Designing a minibinder against an oxygenase ferredoxin subunit

This site posed a problem of mixed chemistry: a binder had to accommodate nonpolar side chains, exposed backbone, polar groups and a charged arginine on a surface built largely from loops. The target was the ferredoxin subunit of a non-heme iron oxygenase from Actinomycetota.

Target sequence: MAWKAIADLDQLEEGDMMLVQLGEPVCIVRLYEDEVVAVHNTCTHQQQPLNEGYLQDDDTLICPAHNSRFDLRTGEPIGIPAVTPIPVYACKIEDGAIWVDMEQQLNDAAIPHKPYH

The starting design was a 64-residue minibinder: QPMKSFSEMSPAERERYLKLSEALTKEVKENGATNKAEFEVLAKKITNPDLRDLLEQMIAIYDQ

On the target, strands supplied Y54, Q56, I62, N67 and R69, while loops supplied H45, Q46, P64 to H66 and the largely nonpolar stretch from P77 to V83. Each candidate was made from the running best and compared with it. All structures and binding effects here were computed, and experiments would be needed to confirm them.

Candidate 1. The binder's loop replacements were F6->L and A33->T. F6 had rested against target Y54, Q56 and I62, with a backbone hydrogen bond to N67, while A33 grazed V83. Predicted binding was greatly reduced. L6 touched only I62 and N67, and binder S7 left Y54. Leucine probably could not span the ring's footprint, though T33 may have contributed.

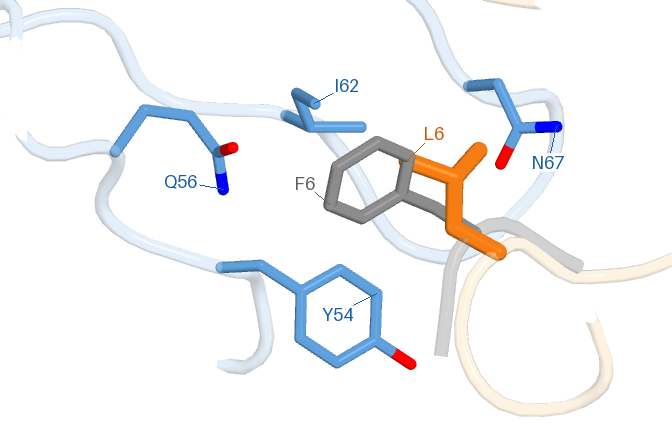
F6->L near target Y54, Q56, I62 and N67, with the old side chain gray, the new one orange and target residues blue. Throughout, dashed lines are the polar contacts of just the one model drawn; the text follows the consensus of the predictions, so the two can differ.

Candidate 2. L18->F, F39->Q and I61->V altered one position in each binder helix. L18 had contacted target R69, F39 had covered P81 and V83, and I61 had met H66. The result was a large reduction in predicted binding. F18 added I62 and V61 stayed against H66, but Q39 only brushed V83. Placing a polar amide over a nonpolar patch was a plausible cause, though not an isolated one.

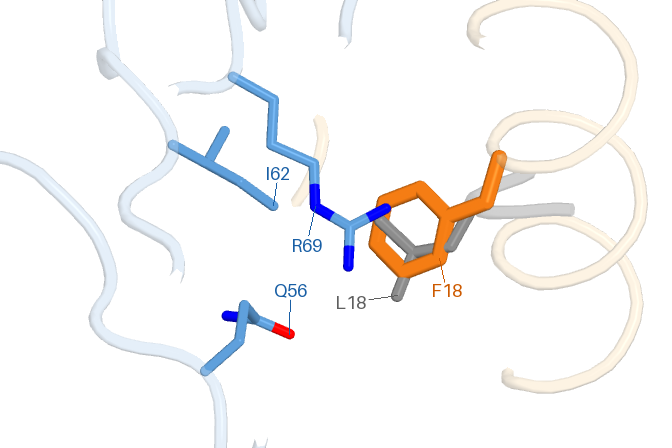
L18->F beside target Q56, I62 and R69.

Candidate 3. K29->I replaced a helix 1 lysine that lay against target P77 and hydrogen-bonded to its backbone. Predicted binding improved, and this became the running best. I29 made only marginal contact with P77, so the contacts did not explain the gain, although the hydrogen bond was evidently dispensable.

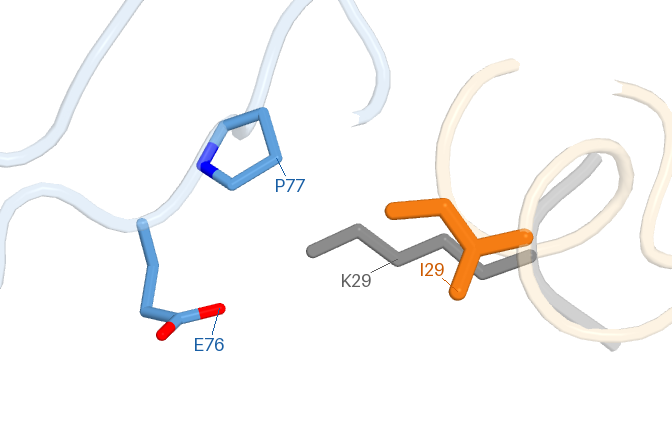
K29->I near target E76 and P77.

Candidate 4. I61->S changed the helix 3 residue resting against target H66. Predicted binding was sharply reduced. S61 merely skimmed H45 and Q46, and binder V28, T34 and F39 lost contacts with target I80, V83 and P81, respectively. Serine probably offered too little nonpolar bulk to hold this part of the binder in place.

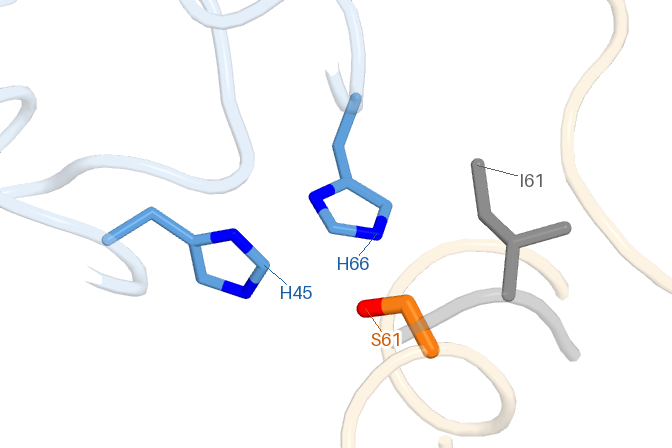
I61->S near target H45 and H66.

Candidate 5. K4->N in the binder's opening loop came with Y17->F in helix 1. Both old residues had met target N67, K4 through a backbone hydrogen bond. Predicted binding was essentially unchanged, and neither replacement was kept. Both contacts survived, probably because one used only the main chain and the other needed no tyrosine hydroxyl.

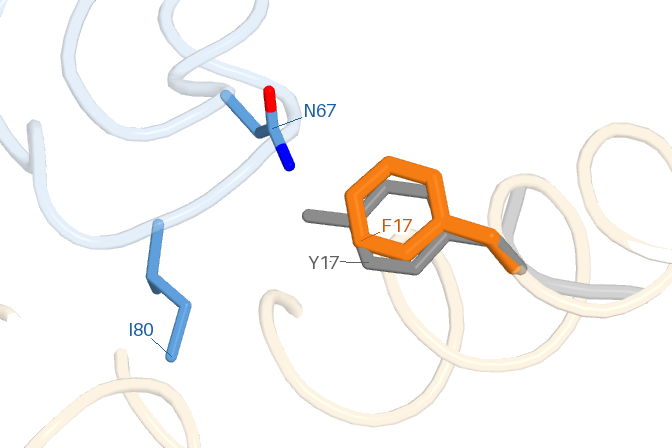
Y17->F near target N67 and I80.

Candidate 6. M9->L replaced a binder loop residue that grazed target N67, and L18->M a helix 1 residue lying against R69. This pair greatly reduced predicted binding. M18 reached Q56 and I62 as well as R69, but L9 had no consistent target contact and binder K4 lost its hydrogen bond to N67. The opening loop may have been displaced, outweighing the wider reach of methionine.

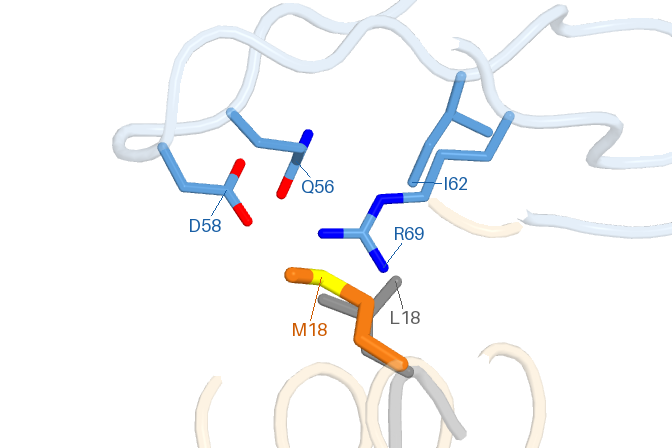
L18->M among target Q56, D58, I62 and R69.

Candidate 7. L18->D and E22->Y moved an acidic group along helix 1. L18 had contacted target R69, while E22 formed a salt bridge with it but sat near the like-charged D58. Predicted binding was reduced by a wide margin. D18 took over the salt bridge and Y22 brushed I78, while binder F6 and Y17 lost contact with target Y54 and N67, respectively. The relocated charge pair apparently could not compensate.

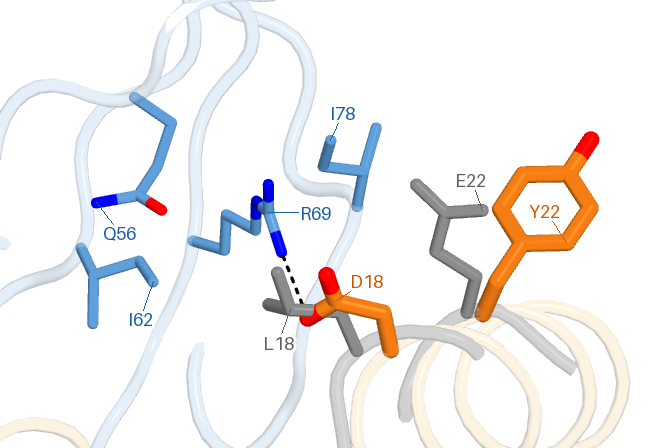
E22->Y and L18->D near target Q56, I62, R69 and I78.

Candidate 8. The replacements were S7->I, in the opening loop beside target Y54, and M58->T, in helix 3 against I80 and P81. With both, predicted binding improved, giving a new running best. Each kept its partners, while binder I29 gained target V83, F39 gained I80 and D63 hydrogen-bonded to Q46. Isoleucine may have suited the tyrosine ring, and the shorter threonine may have let neighbors approach, but the effects were not separated.

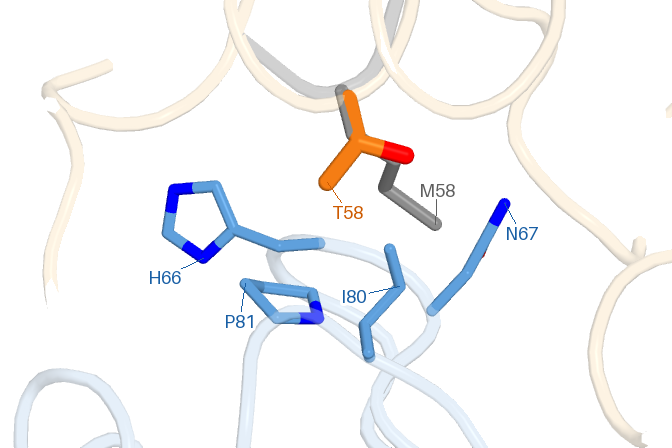
M58->T near target H66, N67, I80 and P81.

Candidate 9. Y62->L replaced a tyrosine just beyond helix 3 that lay against target H45 and P81 and made backbone hydrogen bonds with H45 and Q46. A large reduction in predicted binding followed. L62 still touched H45 and P81, but those bonds vanished, as did the ones from binder D63 to Q46 and binder Q64 to H66. Nonpolar bulk alone seemed insufficient to position the binder's tail.

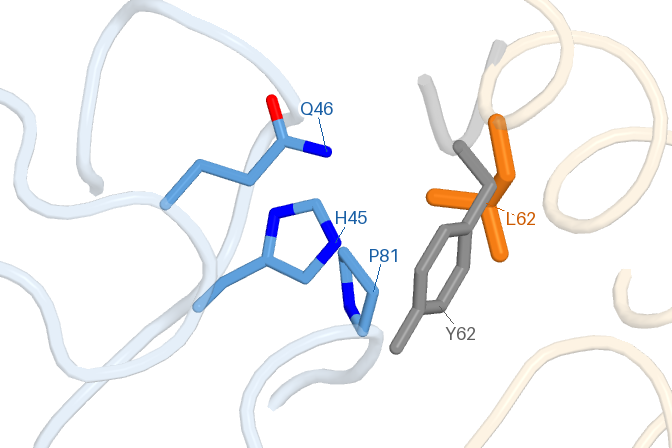
Y62->L beside target H45, Q46 and P81.

Candidate 10. M3->F and S5->K changed opening-loop residues that grazed target N67. T25->W replaced a helix 1 residue that contacted I78, G79 and I80 and hydrogen-bonded to the I80 backbone. Predicted binding was improved, and all three entered the running best. W25 gave up that bond but extended its coverage to P77 and V83, F3 settled against H66 and N67, and K5 stayed peripheral. Binder Y17 and S21 gained target R69, although the I29 contact with V83 and the D63 bond to Q46 disappeared. Broader aromatic coverage probably helped, with individual shares unknown.

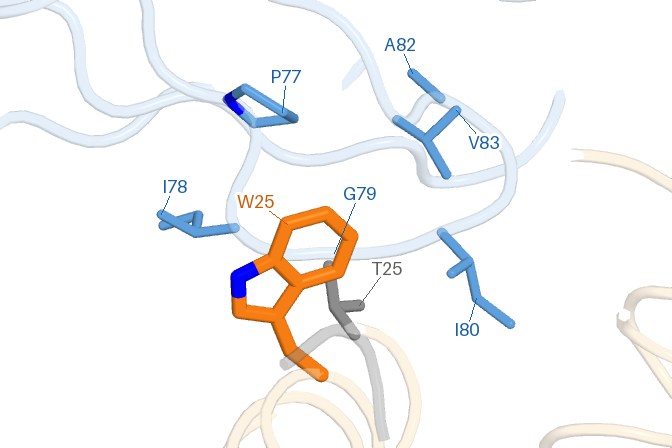
T25->W beside target P77, I78, G79, I80, A82 and V83.

Candidate 11. This combined F39->L in helix 2, L55->I in helix 3 and D63->Y in the tail. F39 had covered target I80, P81 and V83, whereas L55 only skimmed I80 and D63 only skimmed Q46. Predicted binding was much reduced. I55 met I80 more fully and Y63 remained marginal, but L39 retained only I80, and binder Y17 and S21 left R69. As in candidate 2, losing the ring at 39 was a likely but unproven cause.

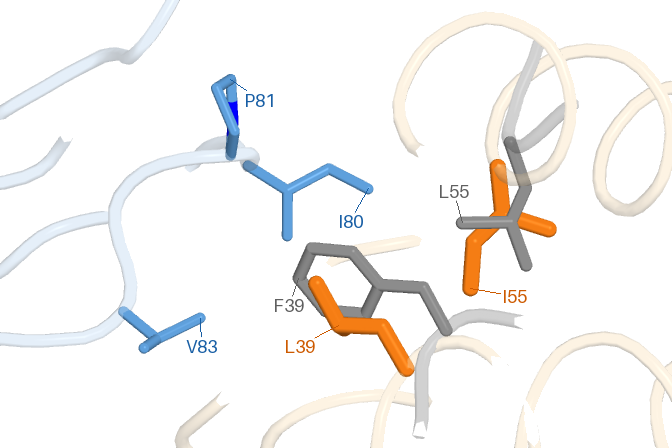
F39->L and L55->I near target I80, P81 and V83.

Candidate 12. K5->I and A33->I changed binder loop residues that lightly touched target P64, A65 and N67, and V83, respectively. S21->T replaced a helix 1 serine hydrogen-bonded to R69. Together they reduced predicted binding. Both isoleucines stayed peripheral, T21 lost the bond, and binder Y17 lost its hold on N67 and R69. Threonine's extra methyl may have crowded this polar junction, although it was not tested alone.

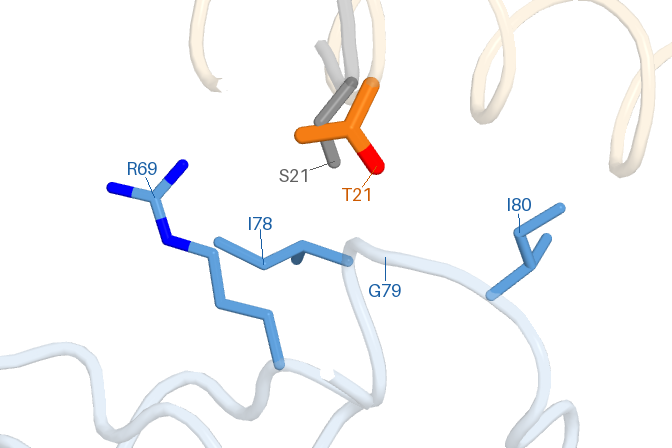
S21->T near target R69, I78, G79 and I80.

Candidate 13. K4->I and K5->R in the opening loop accompanied I61->V in helix 3. K4 had bonded to target N67 through its backbone, K5 had brushed P64, A65 and N67, and I61 had rested against H66. Predicted binding stayed about level, so the running best stood. All these contacts persisted, and V61 added a backbone hydrogen bond to H66. Unlike serine, valine apparently preserved enough nonpolar bulk.

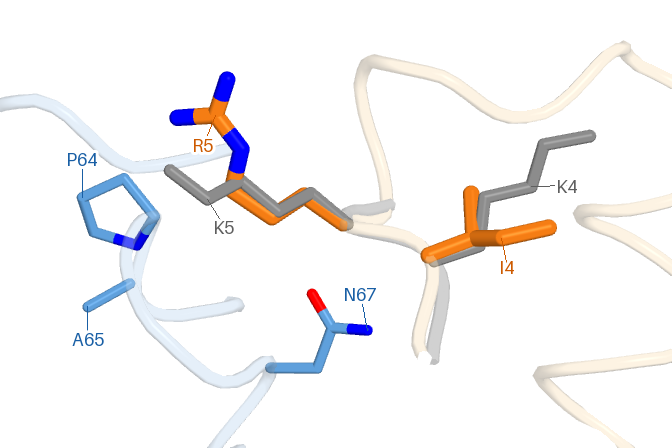
K5->R and K4->I near target P64, A65 and N67.

Candidate 14. Y62->R put a flexible, charged side chain in place of the binder tyrosine that engaged target H45, Q46 and P81. Predicted binding was reduced. R62 only grazed Q46, binder F39 left P81, and binder Q64 lost its bond to H66. Arginine could donate hydrogen bonds but probably lacked the shape to fill tyrosine's place.

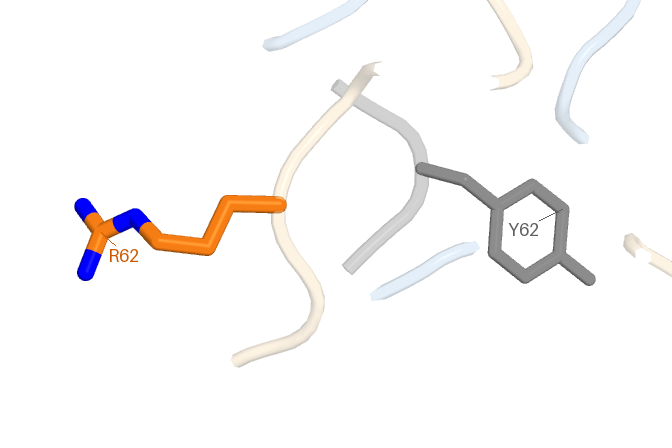
Y62->R with the old binder overlaid on the new pose, and no target residue near enough to be drawn.

Candidate 15. T34->S removed a methyl from a binder loop residue that by then only brushed target V83. Predicted binding was effectively unchanged, and the replacement was not adopted. S34 made the same light contact, suggesting that the methyl contributed little.

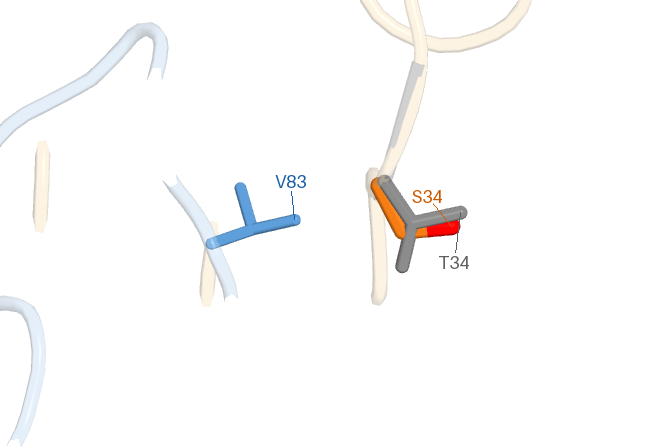
T34->S near target V83.

Candidate 16. T34->Y enlarged that same residue at the edge of target V83, while Y62->H put a smaller ring where tyrosine had met H45, Q46 and P81. Predicted binding was heavily reduced. Y34 contacted V83 more fully, but H62 lost the backbone bonds and only skimmed H45 and P81. Binder Y17 and S21 also left R69, and F39 left P81. The earlier results at 62 pointed toward the histidine, without excluding harm from Y34.

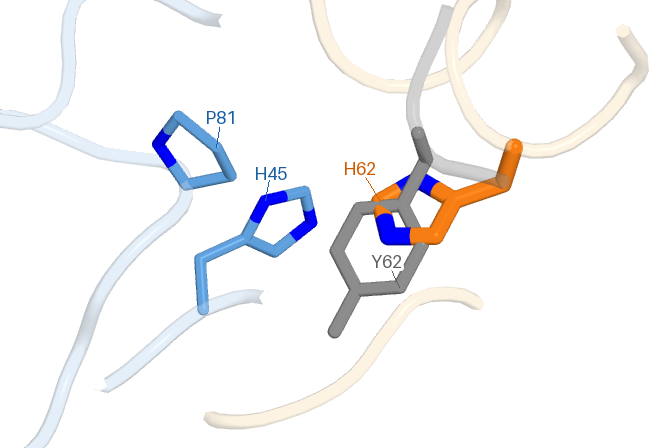
Y62->H near target H45 and P81.

The overall best was candidate 10, carrying M3->F, S5->K, S7->I, T25->W, K29->I and M58->T. Its predicted binding was greatly improved over the start, and its interface was modelled with confidence.

Final sequence: QPFKKFIEMSPAERERYLKLSEALWKEVIENGATNKAEFEVLAKKITNPDLRDLLEQTIAIYDQ

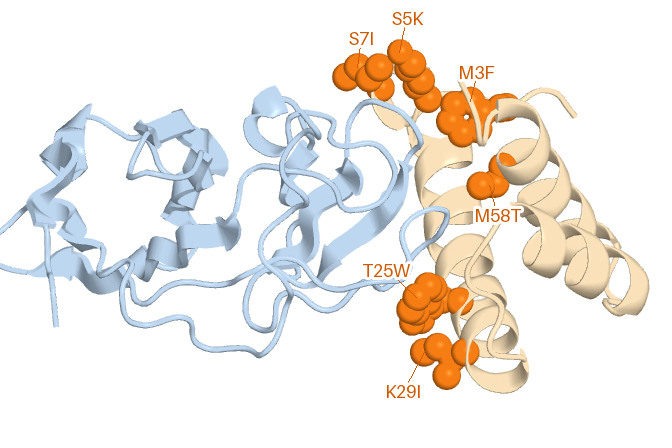
The final complex, with the target pale blue, the binder pale orange and side chains that differ from the start as orange spheres.

The predictions favored broad nonpolar coverage of the target loop from P77 to V83, supplied by binder W25 and F39 with support from L24, V28 and T58, and preferred isoleucine to lysine at binder position 29. On the strands, they favored binder F6 across Y54, Q56 and I62, with I7 beside Y54. Target N67 took backbone hydrogen bonds from binder positions 4 and 6, with F3 alongside, while R69 was met by Y17 and the small, polar S21. Much of this evidence came from combined replacements.

The clearest preferences, supported by single replacements, were for tyrosine at binder position 62, against target H45, Q46 and P81, and for nonpolar bulk at 61 against H66, where isoleucine or valine served and serine did not. Binder position 4 tolerated varied side chains, and 5 and 34 accepted conservative ones. The predictions argued against giving up Y62 and, less directly, against shrinking the rings at 6 and 39 or disturbing L18 and S21. They did not favor adding a contact or salt bridge when neighboring contacts were lost in exchange.